# Fitting a nanobody to a helical face of a DUF3791 protein

The site on this DUF3791 domain-containing protein from Bacteroidales posed a problem of mixed chemistry. Its mostly helical surface placed carboxylates and amides beside aliphatic and aromatic groups, so a binder had to cover nonpolar patches without burying polar groups unpartnered.

Target: MSKETLNIIEYTIALVNEFAKRYGLSEEDSFQYIDKYNGMELINQCYEIMHTLSFSDSVEGMASYCRRNGGAL

Starting nanobody: QVQLVESGGGLVQAGGSLRLSCAASGSLNDKNTLGWYRQAPGKERELVAAIVLVDFPFYADSVKGRFTISRDNAKNTVYLQMNSLKPEDTAVYYCNFSRRKRTRSGSRLDSYWGKGTPVTVSS

All structures were modelled, and every verdict on binding was a prediction from the modelled interface, not a measurement. Numbering runs sequentially along each chain rather than by an antibody scheme. Each mutant was made from, and compared with, the best design so far, called the reference. The first reference was the starting nanobody, which had no reliable docked position.

## 1. Position 53

Changing binder leucine 53 to threonine, in CDR2, gave a mutant expected to be a weaker binder. The side chain became smaller and more polar, but neither version docked convincingly, so no particular contact could be blamed.

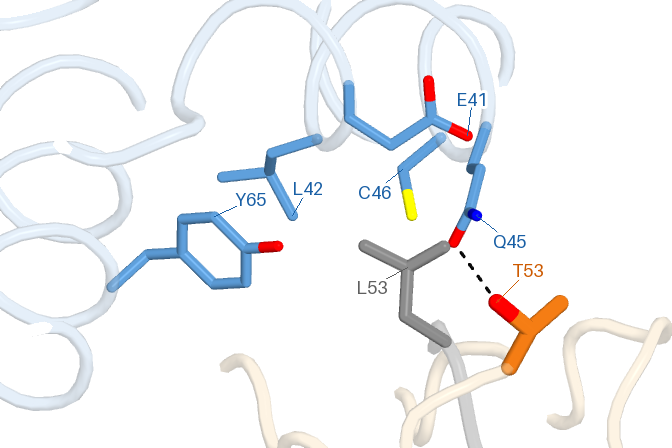
Leucine 53 to threonine near target Glu41, Leu42 and Tyr65, with the old side chain gray, the new one orange and target residues blue. Here and below, any dashes link polar atoms that lie close in one sampled model; only those that persist from model to model count as bonds in the text.

## 2. Positions 32, 53 and 109

This mutant combined asparagine 32 to threonine in CDR1, leucine 53 to isoleucine and leucine 109 to phenylalanine in CDR3. Weaker binding was predicted. The pose remained uncertain, leaving no contacts to explain why.

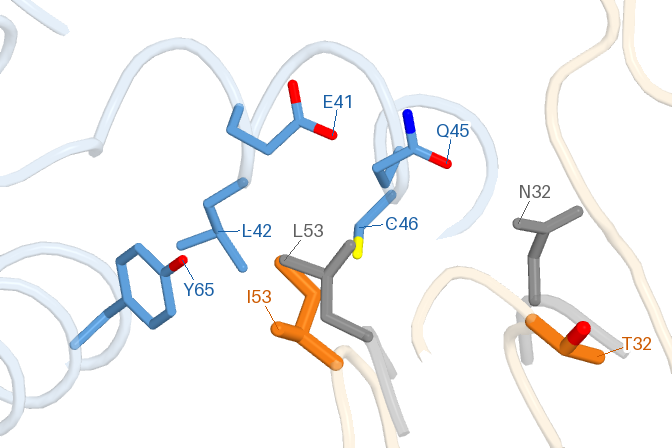
Leucine 53 to isoleucine and asparagine 32 to threonine, with target Leu42, Cys46 and Tyr65.

## 3. Positions 33, 55 and 109

Threonine 33 to asparagine in CDR1, aspartate 55 to threonine in CDR2 and leucine 109 to phenylalanine together lowered the expected affinity. Again there was no dependable interface to interpret.

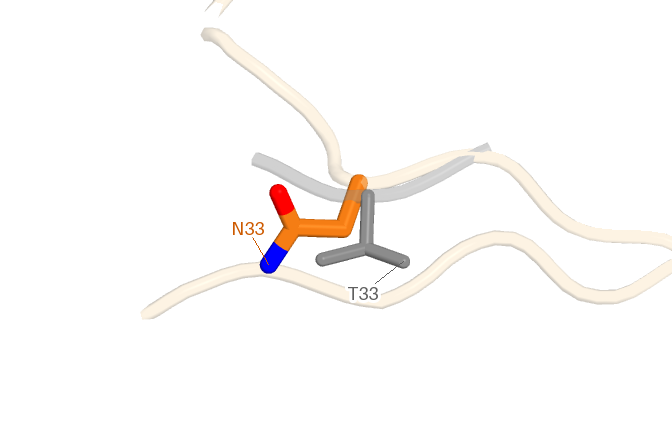
Threonine 33 to asparagine, with no target residue near enough to draw.

## 4. Position 55

With aspartate 55 to glutamine alone, the nanobody was expected to be a weaker binder. Removing a negative charge might have suited a partly acidic site, but the complex stayed poorly defined, and the starting design remained the reference.

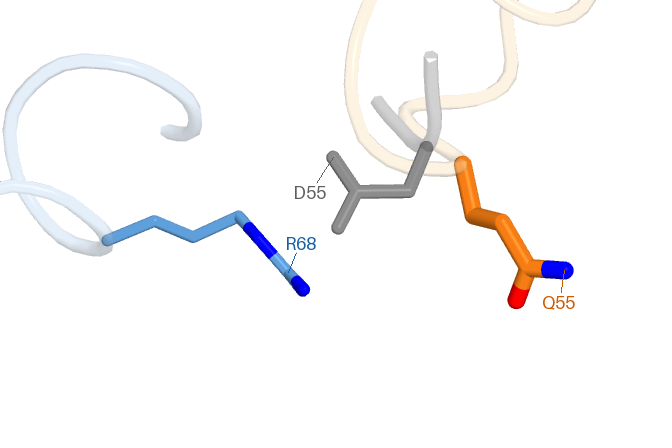
Aspartate 55 to glutamine, beside target Arg68.

## 5. Positions 33, 52 and 108

Threonine 33 to valine, valine 52 to alanine in CDR2 and arginine 108 to threonine in CDR3 left predicted binding about the same. Binder Val33 grazed target Gln45, Cys46 and Ile49, and Ala52 brushed target Cys46, while Thr108 found no consistent partner. Such glancing contacts apparently added little, and the mutant was not kept.

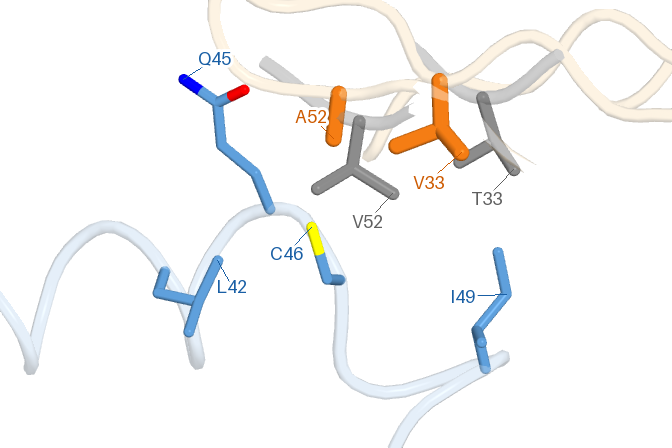
Threonine 33 to valine and valine 52 to alanine, near target Gln45, Cys46 and Ile49.

## 6. Positions 52, 100 and 107

Valine 52 to alanine came with two CDR3 substitutions, arginine 100 to alanine and serine 107 to arginine. The mutant was expected to be a far stronger binder and became the reference.

A defined pose had emerged. Binder Arg107 formed salt bridges with target Glu4 and Glu48, lay against Ile8 and hydrogen-bonded to the backbone of Asn44. Arginine suits such a spot, offering a nonpolar stem and a charged tip rich in hydrogen-bond donors. Binder Ala100 rested on target Gln45 and hydrogen-bonded to it through the main chain, while Ala52 just reached target Cys46. This mutant alone could not apportion the credit.

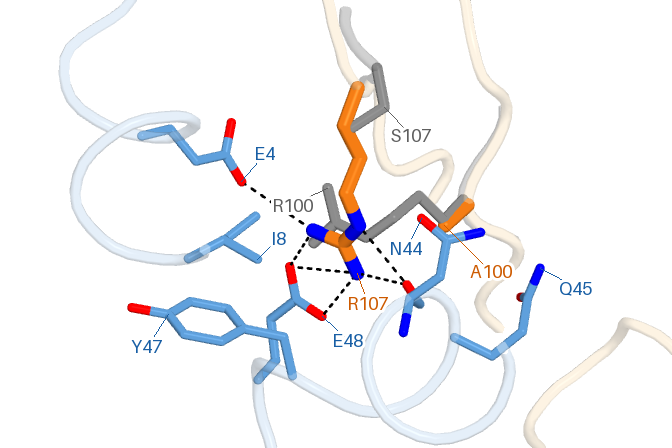
Serine 107 to arginine and arginine 100 to alanine, with target Glu4, Ile8, Asn44, Gln45 and Glu48.

## 7. Position 53

Leucine 53 to lysine sharply reduced the predicted affinity. The binder's leucine had nestled against target Glu41, Leu42 and Tyr65; with lysine, no reliable pose remained. Despite the nearby glutamate, this spot probably favored a nonpolar group, since burying a charge is costly.

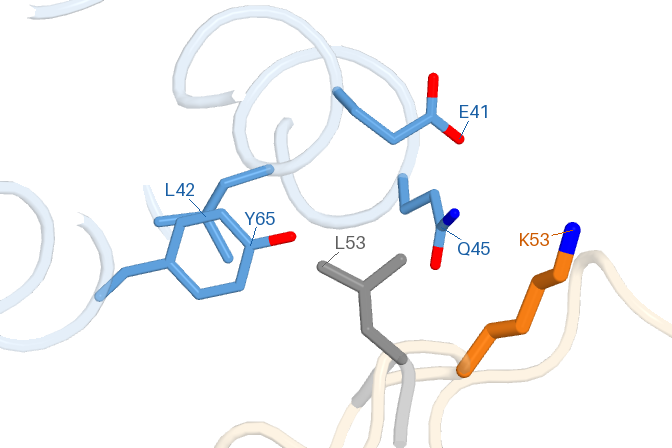
Leucine 53 to lysine, among target Glu41, Leu42, Gln45 and Tyr65.

## 8. Position 56

Replacing phenylalanine 56 with valine in CDR2 produced what was expected to be a much stronger binder, and the substitution was carried forward.

The ring had touched target Leu42, Gly61, Ser64, Tyr65 and Arg68, whereas valine covered only Gly61 and Tyr65. Elsewhere, binder Thr33 gained contact with target Cys46, and binder Phe58 traded Cys46 for the target's Leu53 and Gly61. The smaller side chain may have let the surrounding loops seat better, even though it touched less itself.

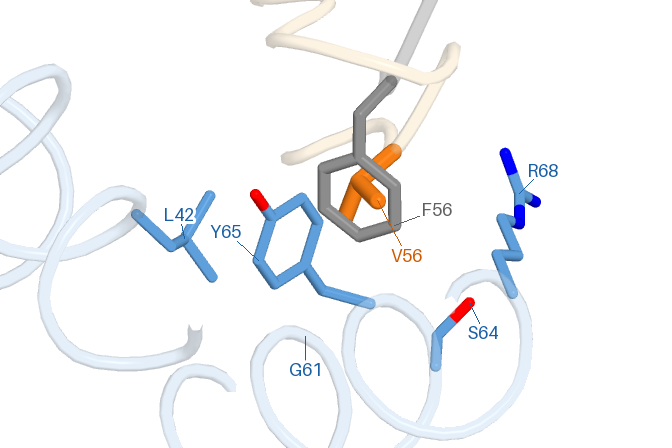
Phenylalanine 56 to valine, with target Leu42, Gly61, Ser64, Tyr65 and Arg68.

## 9. Position 100

The alanine 100 to proline mutant was expected to be a far weaker binder. Alanine had lain against target Asn44 and Gln45, with a main-chain hydrogen bond to the latter. Proline lacks an amide hydrogen and restricts the backbone, and either feature could explain why the pose became unreliable.

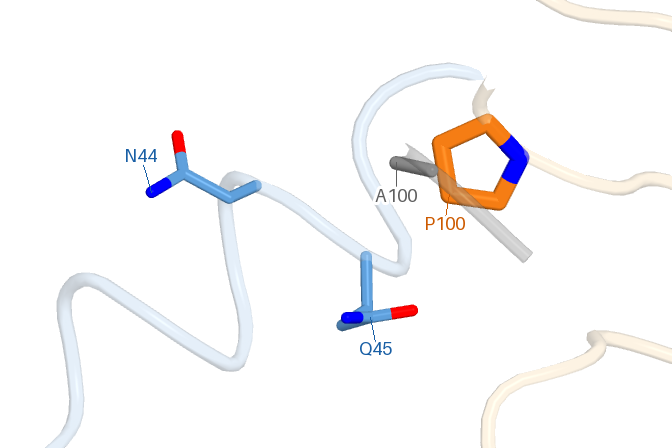
Alanine 100 to proline, beside target Asn44 and Gln45.

## 10. Position 54

Valine 54 to leucine, in CDR2, raised the predicted affinity and gave a new reference. Valine had contacted only target Arg68. Leucine also reached Tyr65, and its backbone hydrogen-bonded to Arg68. Nearby, binder Leu53 gained packing against target Glu41, and binder Val56 against target Ser64. The longer side chain plausibly bridged the tyrosine ring and the arginine stem, steadying the loop.

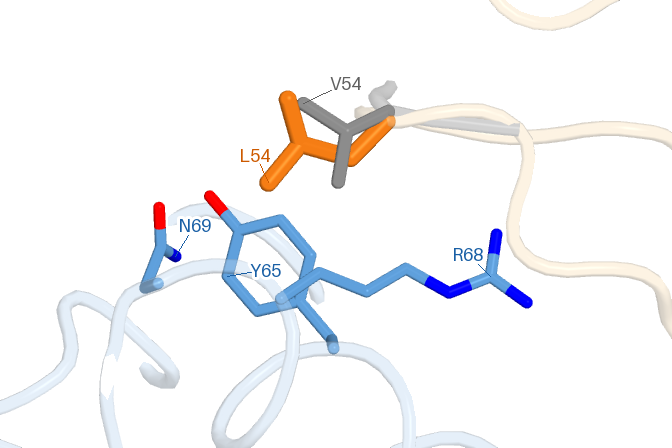
Valine 54 to leucine, with target Tyr65, Arg68 and Asn69.

## 11. Position 58

A weaker binder was expected when phenylalanine 58 was changed to leucine. The ring had spanned target Ile49, Met50, Leu53 and Gly61, but leucine reached only the target's Leu53. Hydrophobic character alone seemed insufficient to cover this broad patch.

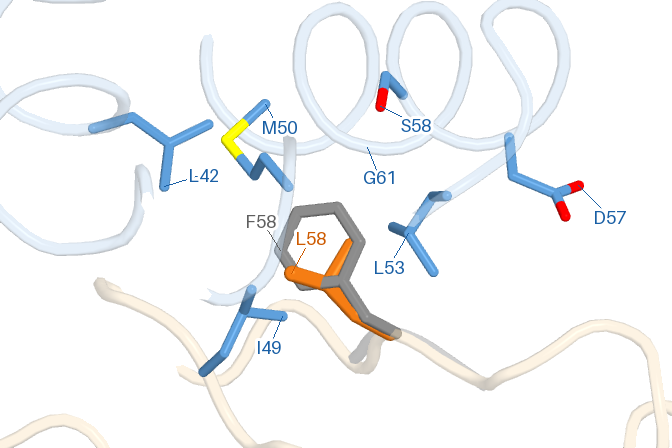
Phenylalanine 58 to leucine, facing target Ile49, Met50, Leu53 and Gly61.

## 12. Positions 53, 102 and 109

Leucine 53 to phenylalanine, arginine 102 to serine in CDR3 and leucine 109 to lysine together made predicted binding much weaker. Binder Phe53 retained target Glu41, Gln45 and Tyr65 but lost Leu42. Position 102 only skimmed target Asn44, before and after. Binder Lys109 kept leucine's packing on target Glu48, adding a salt bridge to it and a hydrogen bond to the Gln45 backbone. Those attractive polar contacts did not rescue the mutant; poorer fit at position 53 was one possible, unisolated cause.

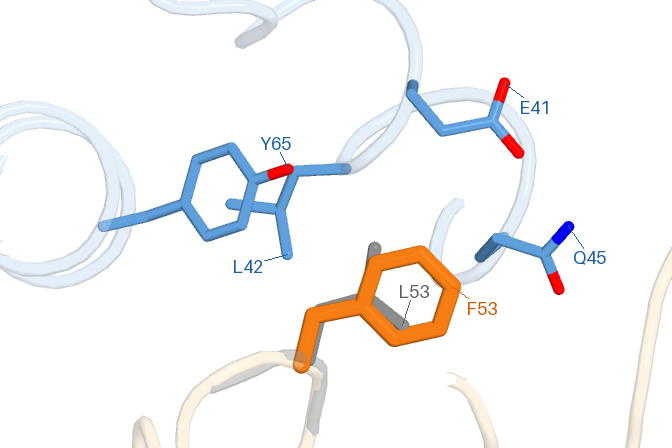
Leucine 53 to phenylalanine, among target Glu41, Leu42, Gln45 and Tyr65.

## 13. Position 58

With phenylalanine 58 to proline, the nanobody was expected to be a far weaker binder, and it no longer docked reliably. Proline removed the ring that had covered target Ile49, Met50, Leu53 and Gly61, and may also have distorted the binder's backbone.

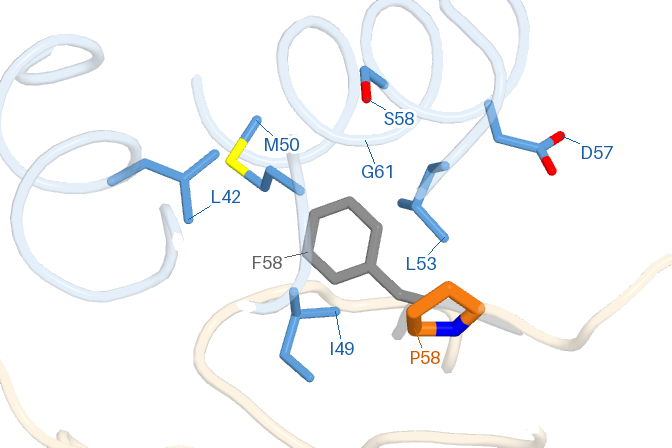
Phenylalanine 58 to proline, opposite target Ile49, Met50, Leu53 and Gly61.

## 14. Positions 50, 107 and 109

Predicted affinity fell steeply with alanine 50 to lysine in CDR2, arginine 107 to glutamine and leucine 109 to glutamine. No trustworthy pose survived. The mutant put a long, charged group where alanine had met target Ile49, removed the charge paired with target Glu4 and Glu48, and replaced the leucine resting on Glu48. Any of these could have contributed.

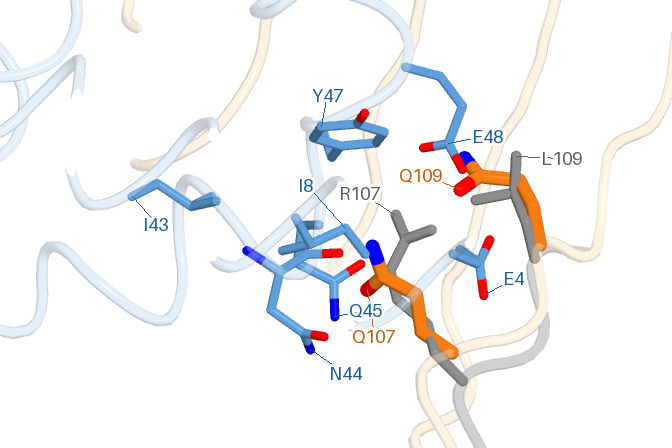
Arginine 107 to glutamine and leucine 109 to glutamine, overlaid on the earlier pose near target Glu4, Ile8 and Glu48.

## 15. Position 52

Returning alanine 52 to valine gave a mutant expected to be a much weaker binder. Alanine had made only faint contact with target Leu42 and Cys46, yet with valine the pose became uncertain. This isolated Ala52 as important in the reference, probably because a branched side chain crowded the interface or altered the loop.

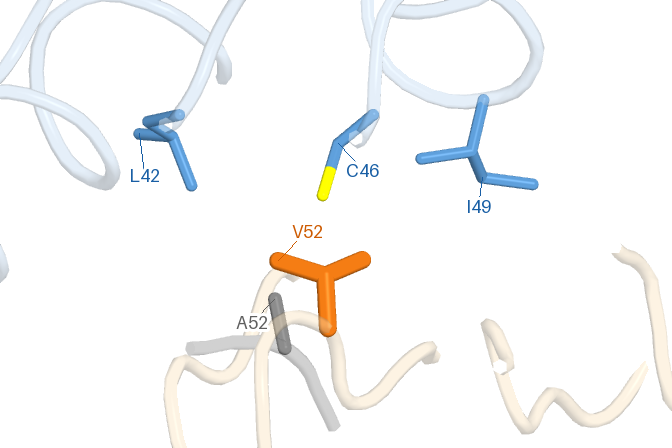
Alanine 52 to valine, near target Leu42, Cys46 and Ile49.

## 16. Positions 54, 58 and 102

Leucine 54 to methionine, phenylalanine 58 to tryptophan and arginine 102 to lysine yielded far weaker predicted binding. Each looked conservative, but together they left no convincing pose. Tryptophan may have been too large for the target's Ile49 and Met50 patch, or methionine too flexible against its Tyr65 and Arg68. Binder Arg102 had been only marginally engaged.

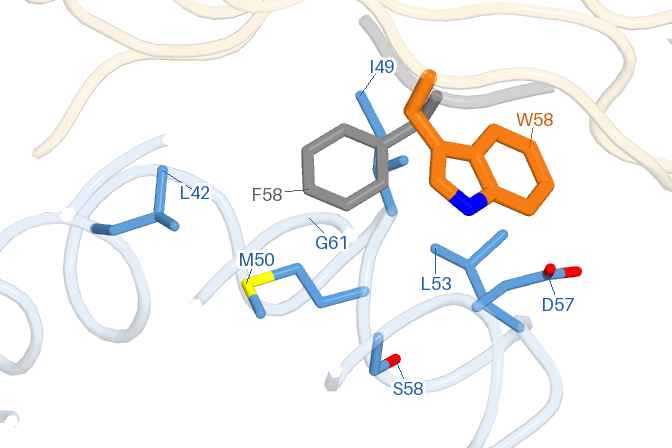
Phenylalanine 58 to tryptophan, with target Ile49, Met50, Leu53 and Gly61.

## 17. Positions 99, 102 and 107

This mutant carried arginine 99 to asparagine, arginine 102 to isoleucine and arginine 107 to asparagine, all in CDR3. It was expected to be a far weaker binder and could not be placed reliably. Binder Arg99 and Arg102 had merely brushed target Gln45 and Asn44, respectively, so losing the Arg107 salt bridges was the likeliest cause, though not a proven one.

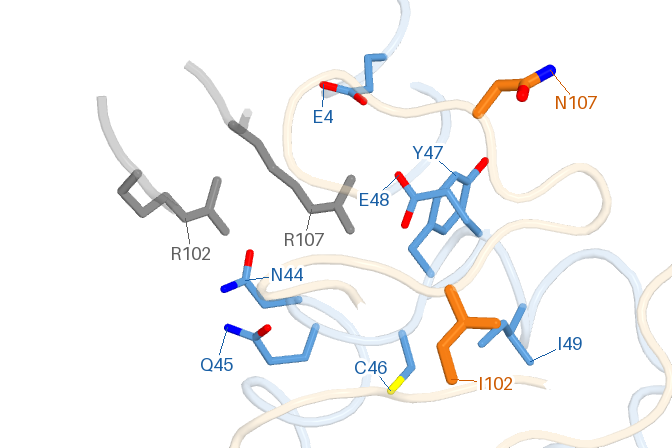
Arginine 107 to asparagine and arginine 102 to isoleucine, overlaid on the earlier pose with target Glu4, Asn44 and Glu48.

## 18. Position 107

Arginine 107 to serine, by itself, greatly weakened predicted binding. Serine made no lasting contact, giving up target Glu4, Ile8, Asn44 and Glu48. Binder Ala100 also lost its hydrogen bond to target Gln45, and binder Leu109 shifted from Glu48 to Gln45. The arginine thus appeared to hold neighboring parts of CDR3 in place as well.

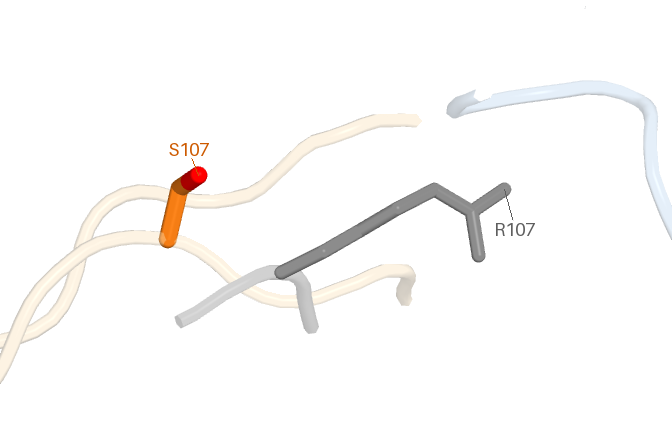
Arginine 107 to serine, with no target residue within drawing range.

## The best design

Mutant 10 was the best overall, expected to be a far stronger binder than the start and modelled with a well-defined interface. It carried valine 52 to alanine, valine 54 to leucine, phenylalanine 56 to valine, arginine 100 to alanine and serine 107 to arginine.

Final nanobody: QVQLVESGGGLVQAGGSLRLSCAASGSLNDKNTLGWYRQAPGKERELVAAIALLDVPFYADSVKGRFTISRDNAKNTVYLQMNSLKPEDTAVYYCNFSRAKRTRSGRRLDSYWGKGTPVTVSS

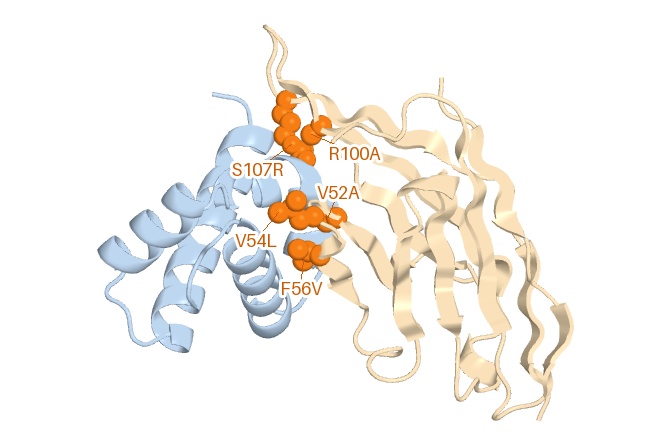
The whole final complex, with the target pale blue, the binder pale orange and side chains that differ from the start as orange spheres.

## What this target wants

The predictions favored a charged anchor in CDR3 and closely fitted nonpolar side chains in CDR2. In CDR3, that meant arginine at 107 to engage target Glu4 and Glu48, and a residue at 100 whose backbone could hydrogen-bond to target Gln45. Alanine served, though its advantage over arginine was never isolated.

In CDR2, the preferred residues were a small alanine at 52, leucine at 53 against target Leu42 and Tyr65, leucine at 54 across Tyr65 and Arg68, a compact valine at 56, and phenylalanine at 58 over the target's Ile49, Met50, Leu53 and Gly61. The framework added contacts that were never varied: binder Leu47 met target Ile49, and binder Lys64 paired with target Asp57, which also lay close to the like-charged binder Asp61.

The predictions argued against extra bulk at 52 or 56, lysine at 53, a smaller side chain at 58, proline at 58 or 100, and a short, neutral residue at 107.